Shaping a minibinder against a perforin-1-like protein

The target was a perforin-1-like protein from the Poeciliinae, a group of livebearing fishes, and the sequence used may represent a single domain of it.

Target sequence: MPSCLTSGFLLVSLLLQIGTNAAPLEPGHDLLEDKADGDVGARRNMLGTLTVIIVRGIGLNGDKIGDTDAFAKMWYGAMYFRTEEIKSDNPTWNAVFNLGHVETHLPLKVEVWDQDPTHDDCLISCTHYLTQGTHTFTCPGNGQLEVKYSLTCDPGLTGKQCELYQ

The site lay along the target's strands around Met79 to Arg82 and Ala95 to Val102, with their neighboring loops. It offered backbone for hydrogen bonding, nonpolar side chains such as Phe81 and Phe97, and charges such as Arg82 and Glu84. All structures and outcomes here were computed rather than measured, so experiments might tell a different story.

Starting binder, 75 residues: QGEEIKPDAKNAYVAYIIKKDGKTYYYAELIEDGKLKKKYSKLTKEQLQKAIQKMIKKAKKKGFKFYYEQPRKLQ

This is the structural model for those sequences.
Amino acid sequence: MPSCLTSGFLLVSLLLQIGTNAAPLEPGHDLLEDKADGDVGARRNMLGTLTVIIVRGIGLNGDKIGDTDAFAKMWYGAMYFRTEEIKSDNPTWNAVFNLGHVETHLPLKVEVWDQDPTHDDCLISCTHYLTQGTHTFTCPGNGQLEVKYSLTCDPGLTGKQCELYQ
Amino acid sequence: QGEEIKPDAKNAYVAYIIKKDGKTYYYAELIEDGKLKKKYSKLTKEQLQKAIQKMIKKAKKKGFKFYYEQPRKLQ
């Protein structure tokens, strides 16, 4: 029963591209112009709008001497989010992530890590399937992680995963 | 200090925040075919939030990944 698995991140090609090939834009520039709409095979149900809040860790790394340097990772579909680190066994991040329009049936994966100069350690790993509405849940591990989310179905949809037509 | 986990995708939209010397900097990037295609800097918080919503929508349409990273504190 693995607690934290490496999710197959590939770091190499992005590192090569970040540092050298772009110029800053002037303030007020319109970002990321919307050009084309090819939408083939789009899902009509199990759709909603999602916001996730990584609230806080509680009692992290309880057998370690010294404070945990804690951060959280979150995955949903093809999206990844990470909080900043807080040096505390009881960090409060209140990190708000607006995921926007999503498929509702995907797992929300969250992890809490202790940053170490030589090797980061995974403290918590859990997977949670979403229900429409506003909910808070906790993930167990070496401490606890409190997560809050709000999932609102698209107009005309209902059911726990927004699967039912109204 | 410490290794940051960077986005691993050939095709991705990336939003990130750097906190340095009491100042906060906001960035948005497009990576396509493993190459930095566009980079936006000197963004306000509001401009980055607007860009994030557009980036998420474009990523879903193109089958690209989306990454939103906040900075690590450095010692």
């Amino acid at each position: 029963m693995p607690s934290c698995l490496t999710s197959g991140f590939l770091l190499v090609s992005l590192l090569l591209q970040i540092g050298t090939n772009a110029a800053p834009l002037e303030p007020g520039h319109d970002l990321l112009e919307d050009k084309a709409d090819g939408d083939v095979g789009a899902r009509r149900n199990m759709l909603g709008t999602l916001t996730v809040i990584i609230v806080r860790g509680i009692g992290l790394n309880g057998d370690k001497i010294g404070d945990t340097d804690a951060f959280a990772k979150m995955w949903y579909g093809a999206m990844y989010f990470r909080t900043e680190e807080i040096k505390s066994d009881n960090p409060t991040w209140n990190a708000v992530f607006n995921l926007g329009h999503v498929e509702t049936h995907l797992p929300l994966k969250v992890e809490v890590w202790d940053q170490d100069p030589t090797h980061d350690d995974c403290l918590i790993s859990c997977t949670h399937y979403l229900t429409q509405g506003t909910h808070t849940f906790t993930c167990p591990g070496n401490g606890q992680l409190e997560v809050k989310y709000s999932l609102t179905c698209d107009p005309g949809l209902t059911g726990k995963q927004c699967e039912l037509y109204q | 200090q410490g290794e940051e986990i960077k986005p691993d995708a050939k095709n991705a939209y990336v939003a990130y925040i750097i906190k340095k010397d009491g100042k906060t900097y906001y960035y948005a990037e497009l990576i396509e075919d493993g190459k930095l295609k566009k980079k936006y800097s000197k963004l306000t918080k509001e401009q980055l939030q607007k860009a994030i919503q557009k980036m998420i929508k474009k990523a879903k349409k193109k089958g690209f990944k989306f990454y939103y990273e906040q900075p690590r504190k450095l010692q």

In the starting model, the binder's fourth strand paired with the target's backbone, while its helix touched target Met79, Leu99 and His101. The target's N-terminal stretch also lay against the binder. In each round, a script made replacements in the parent, meaning the best design so far, and the result was compared with that parent.

The first round combined Y27R, E29A and L48F and was predicted to strengthen binding. None of these binder positions, two in the second strand and one in the helix, held a steady contact before or after. The pose shifted, bringing binder Val14 and Tyr16 against target Leu15 and binder Gln47 against target Leu32, while binder Lys19 lost its salt bridge to target Glu84. The benefit may have been indirect, and no single replacement could be credited. All three were carried forward.

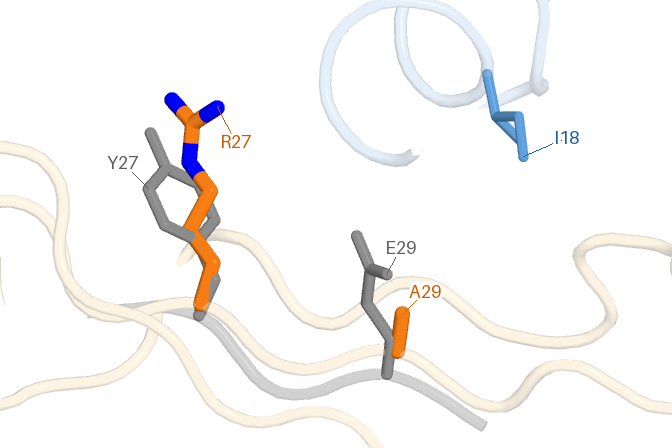
E29A and Y27R are shown with target Ile18, with old side chains in gray, new ones in orange and target residues in blue. Only one of the repeated predictions is pictured each time, with dashes for its possible hydrogen bonds; the description keeps to bonds found in a majority of the models.

Next came Y13F with F66L, a pair expected to reduce affinity sharply. Binder Tyr13, in the first strand, had only grazed target Leu31. Phe66, in the fourth, had made backbone hydrogen bonds to target Ala78 and Tyr80 and packed against Met79 and Phe81. The variant could not be placed reliably and was dropped. Losing the ring at 66 was the likelier cause, though this round could not isolate it.

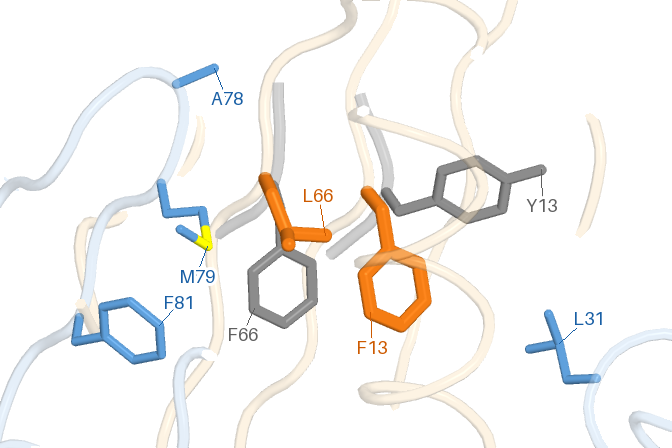
F66L and Y13F are laid onto the earlier pose, beside target Leu31, Ala78, Met79 and Phe81.

M55Y and R72Q together were predicted to weaken binding greatly. Met55 in the binder's helix had rested on target Leu31, and loop residue Arg72 on target Glu85 and Arg82, despite sharing the latter's charge. No dependable pose emerged, and the parent stayed. A rigid tyrosine may have fitted poorly where flexible methionine had been.

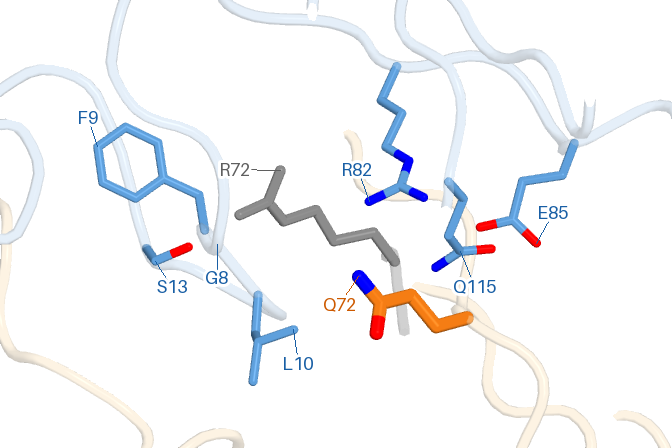
R72Q is shown with target residues including Arg82 and Glu85.

P71A, in the loop after the binder's fourth strand, was expected to enhance affinity. Alanine, like proline, only brushed target Glu84 and Glu85, but the salt bridge from binder Lys19 to target Glu84 returned. Removing proline's backbone constraint may have let this region settle more comfortably. This variant became the parent.

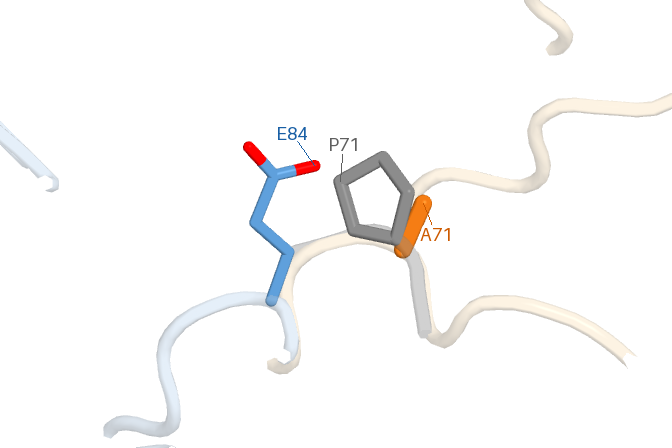
P71A is shown beside target Glu84.

With L43I, predicted binding was essentially unchanged. The binder's loop leucine had touched target Pro27, whereas isoleucine found no lasting partner, and binder Ala51 lost touch with target Leu31. Those contacts apparently mattered little, and the parent was kept.

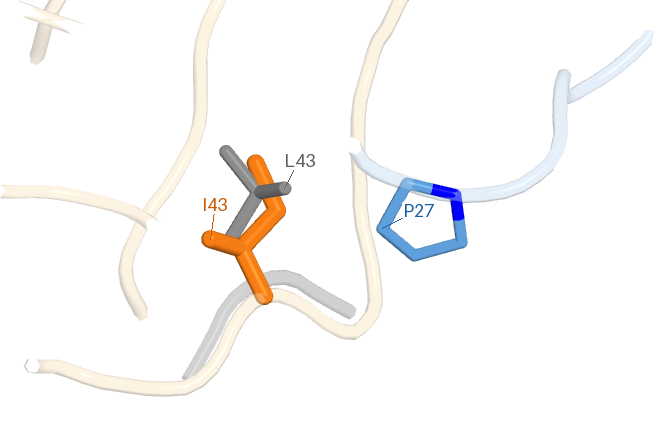
L43I is shown beside target Pro27.

The single replacement F66M was predicted to weaken binding. In a shifted pose, methionine preserved the backbone bonds to target Ala78 and Tyr80 and the packing on Met79, but lost Phe81. Binder Ala51 also left target Leu31. Together with the earlier leucine variant, this suggested that the position needed an aromatic ring broad enough to cover both Met79 and Phe81. Phe66 stayed.

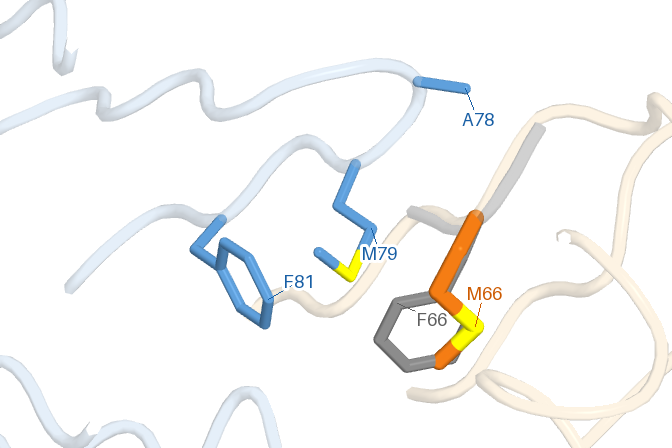
F66M is shown with target Ala78, Met79 and Phe81.

A large drop in expected affinity followed I5L and Q70L, both in binder loops. Position 5 lost its contact with target Leu11. Leu70 kept glutamine's backbone bond to target Arg82, but lay against Ala95 instead of Thr83 and Phe97. Either loss could have mattered, and keeping the backbone bond was evidently not enough. Neither replacement was retained.

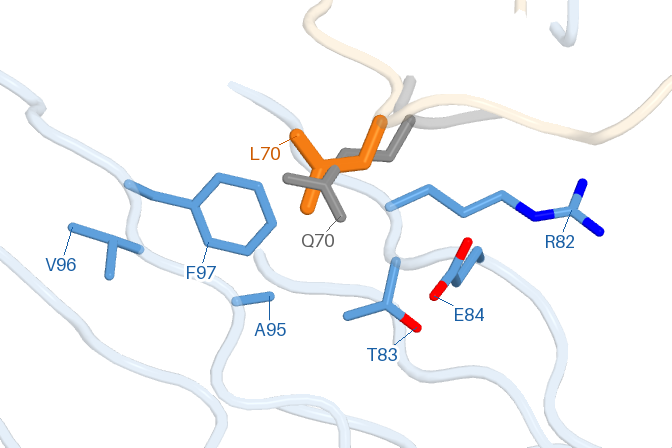
Q70L is shown with target residues including Arg82, Thr83, Ala95 and Phe97.

The combination of K39W, Q53Y and Y68K was predicted to weaken binding severely. Binder Lys39, in the third strand, had lacked a stable partner, while Gln53 in the helix had hydrogen-bonded to the backbone of target Asn98. Tyr68, in the fourth strand, had paired with target Tyr80 and Arg82 and lain against Phe81 and Phe97. The variant had no trustworthy placement and was discarded. Putting a charge on that aromatic patch was a plausible cause, as was losing the glutamine.

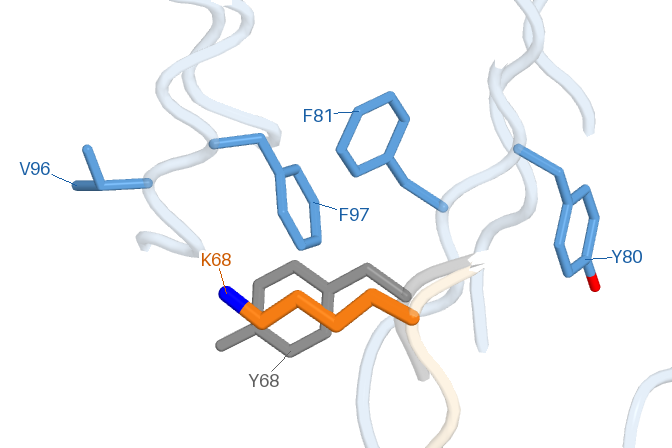
Y68K is laid onto the earlier pose, beside target Tyr80, Phe81, Val96 and Phe97.

A51T, K65R and Y67N left expected affinity about where it had been. The pose moved, and helix position 51 went from packing on target Leu31 to skimming Leu31 and Leu32. In the fourth strand, Arg65 grazed target Ala78 as lysine had, while Asn67 kept tyrosine's contact with target Tyr80 but lost Val12. A ring at 67 thus seemed dispensable in this combination. The parent stood.

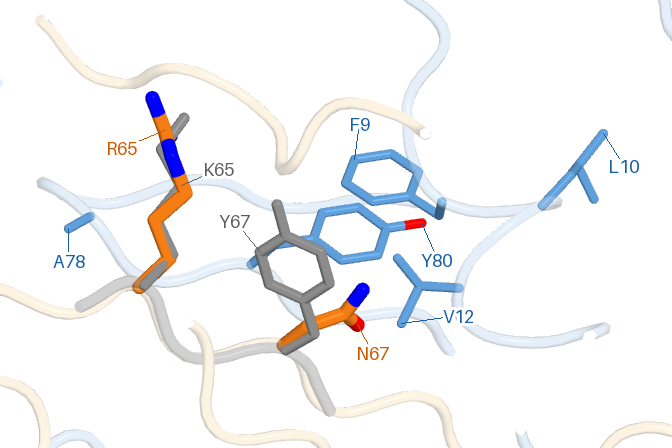
Y67N and K65R are shown with target residues including Val12, Ala78 and Tyr80.

R72V made no appreciable difference to predicted binding. It removed the binder's positive charge near target Arg82 and traded contact with target Glu85 for Val12. Relief of repulsion may have balanced the loss of an acidic neighbor, or neither mattered much. Arginine remained.

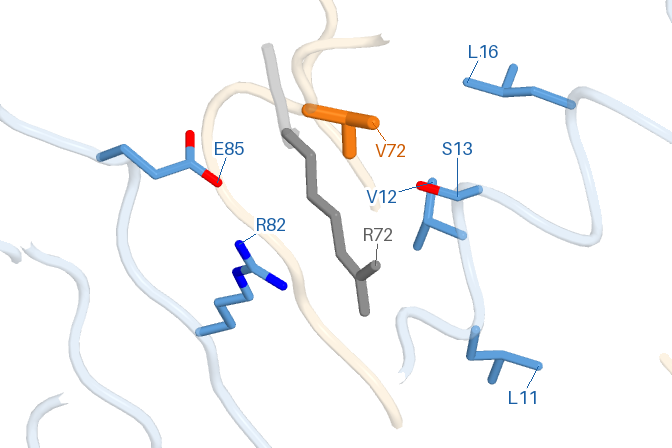
R72V is shown with target residues including Val12, Arg82 and Glu85.

For Y13H with R72H, expected affinity was also about the same. Neither residue at 13 engaged the target steadily, and His72 gave up target Glu85 and only brushed Leu10 and Arg82. As the pose shifted, binder Lys54 and Lys58 left target Leu31. The pair was not kept, but tolerance at 13 and 72 pointed further toward F66L and M55Y as the causes of the earlier large losses.

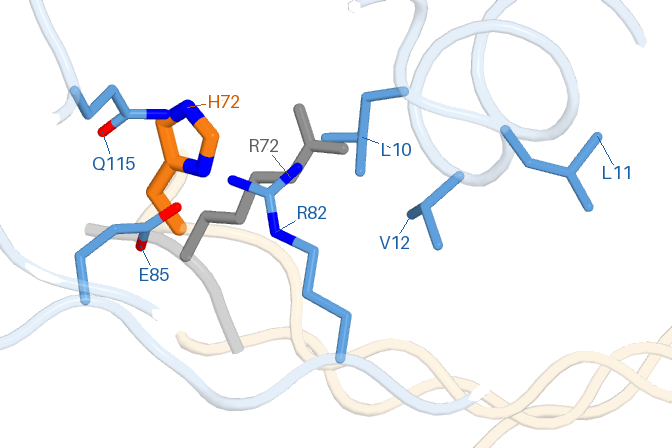
R72H is shown with target residues including Leu10, Arg82 and Glu85.

R27K was predicted to leave binding much as it was. Both basic side chains lacked a steady partner at this second-strand position. Binder Tyr40 lost target Gly28, and binder Ala51 and Lys58 lost target Leu31, again suggesting that these contacts contributed little. Arg27 stayed.

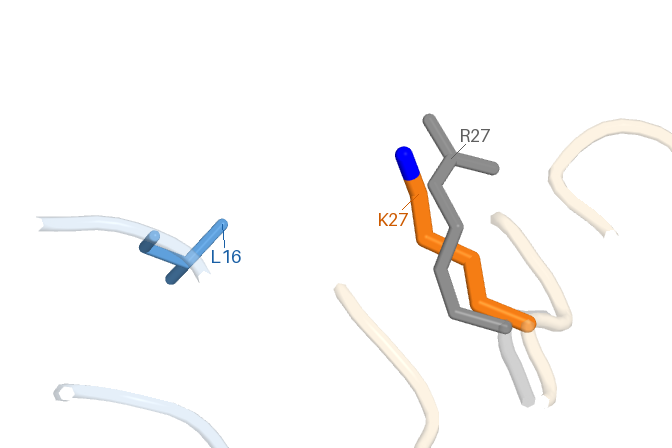
R27K is shown with target Leu16.

I31V, K42M and E69R were expected to reduce affinity substantially. Binder position 31 made no stable contact either way, and loop position 42 lost a faint one with target Leu25. Fourth-strand Glu69 had lain against target Val12 and Arg82, whereas arginine lay against Tyr80. In the altered pose, binder Leu74 reached target Thr20, but binder Lys38 and Tyr40 lost their bonds to target Asp30. Reversing the charge beside Arg82 plausibly contributed, and the set was dropped.

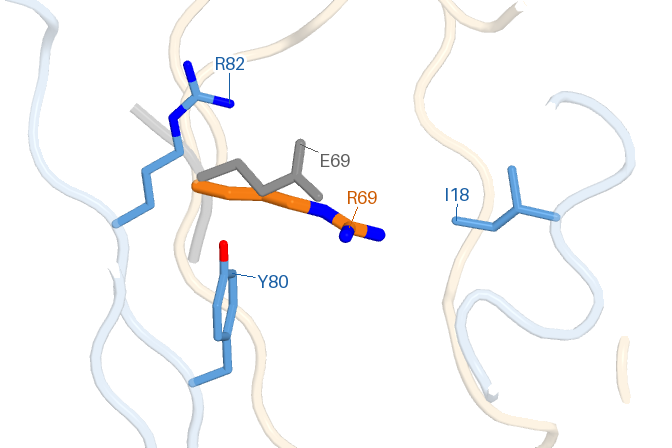
E69R is shown with target Ile18, Tyr80 and Arg82, with the old binder laid onto the new pose.

I31Y with L74V was predicted to strengthen binding. Neither position, in the binder's second strand and terminal loop respectively, touched the target consistently before or after. The pose shifted, with binder Tyr40 leaving target Gly28 and Asp30, and binder Lys54 leaving target Leu31. The contacts did not explain the gain. Both replacements entered the parent.

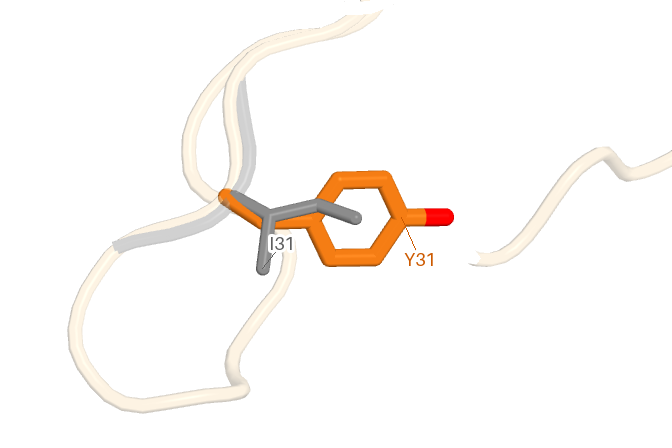
I31Y is shown with the old binder laid onto the new pose and no target residue close enough to draw.

Y67L was expected to reduce affinity. Leucine still touched target Tyr80 and added Met1. The pose changed, however, and binder Glu69 lost the contact it had by then with target Tyr80, while binder Lys39 and Tyr40 gained contacts with the target's N-terminal stretch. Since asparagine had been tolerated in an earlier combination, leucine's shape may have mattered more than the missing ring. Tyr67 was retained.

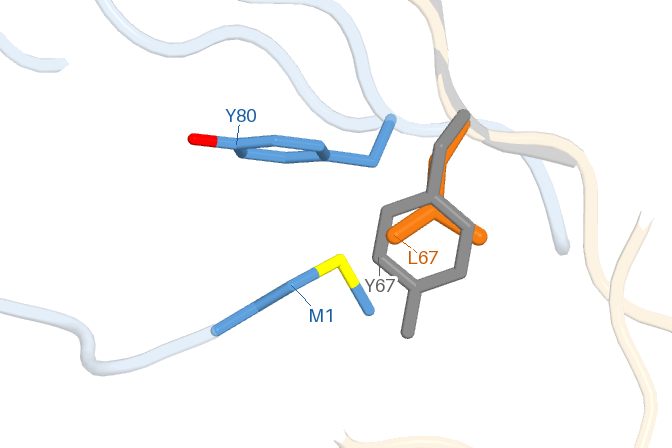
Y67L is shown with target Met1 and Tyr80, with the old binder laid onto the new pose.

Predicted binding weakened with D8N and E69V. Binder loop position 8 moved from grazing target Met1 to grazing Phe9 and Leu10. Val69 still met target Arg82 but lost Tyr80. The shifted pose added contacts through binder Tyr40 and Leu43 and separated binder Arg72 from target Arg82, without a net benefit. As with E69R, the result fitted a preference for an acid at 69, though neither round isolated it. The parent was kept.

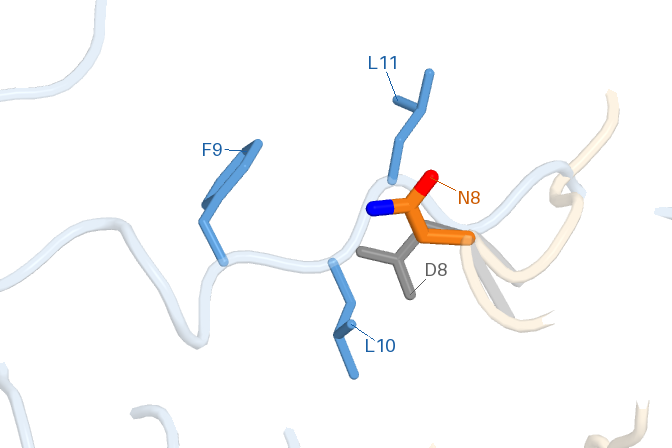
D8N is shown with target Phe9, Leu10 and Leu11, with the old binder laid onto the new pose.

D8E with R72L was predicted to weaken binding. Where aspartate had skimmed target Met1, binder Glu8 packed on target Ser7 and bonded to the Gly8 backbone. Leu72 lay against target Val12, removing the like-charge pairing with Arg82. The pose shifted, and binder residues 4 to 6 gained backbone bonds and packing around target Leu10 to Ser13. These added contacts did not account for the decline, and the pair was set aside.

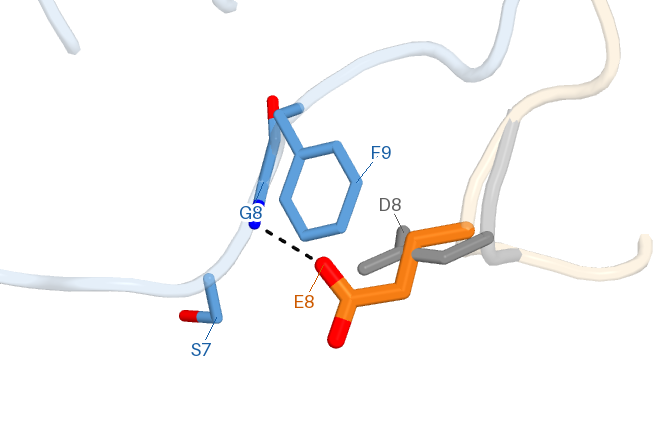
D8E is shown with target Ser7, Gly8 and Phe9, with the old binder laid onto the new pose.

The best design overall therefore carried Y27R, E29A, I31Y, L48F, P71A and L74V. It was predicted to bind far more strongly than the start, with a confidently modelled interface, although none of those replacements made a firm target contact.

Final binder: QGEEIKPDAKNAYVAYIIKKDGKTYYRAALYEDGKLKKKYSKLTKEQFQKAIQKMIKKAKKKGFKFYYEQARKVQ

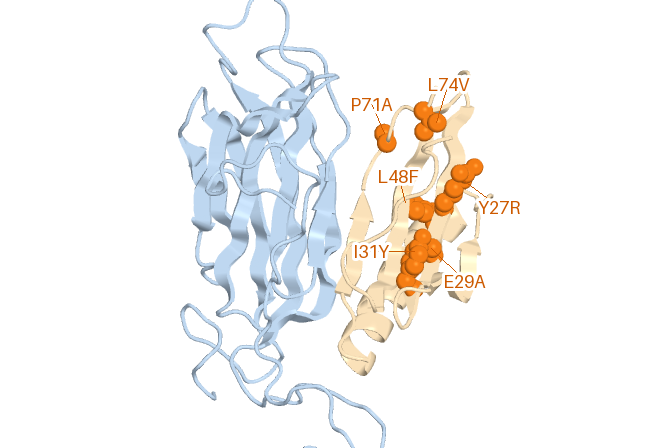
The final complex shows the target in pale blue and the binder in pale orange, with side chains that differ from the start as orange spheres.

The predictions favored a binder whose positions 66, 68 and 70 paired with the backbone of target Ala78, Tyr80 and Arg82. The clearest side-chain preference was for phenylalanine at 66, covering target Met79 and Phe81. Rounds with several replacements also supported an aromatic at 68 against target Phe81 and Phe97, an acid at 69 beside Arg82, and glutamine at 70 against Thr83 and Phe97. Tyrosine was preferred to leucine at 67, and alanine to proline at 71. Around that strand, the final model placed binder Ile56 on target Met79 and Leu99, binder Gln53 and Lys60 on the backbone of target Asn98 and His101, and binder Lys19 against target Glu84.

The predictions argued against losing the ring at 66 and, more tentatively, against positive charge at 68 or 69 or a bulky ring at 55. Removing the charge at 72 brought no predicted gain, and extra contacts with the target's N-terminal stretch were an unreliable guide to improvement.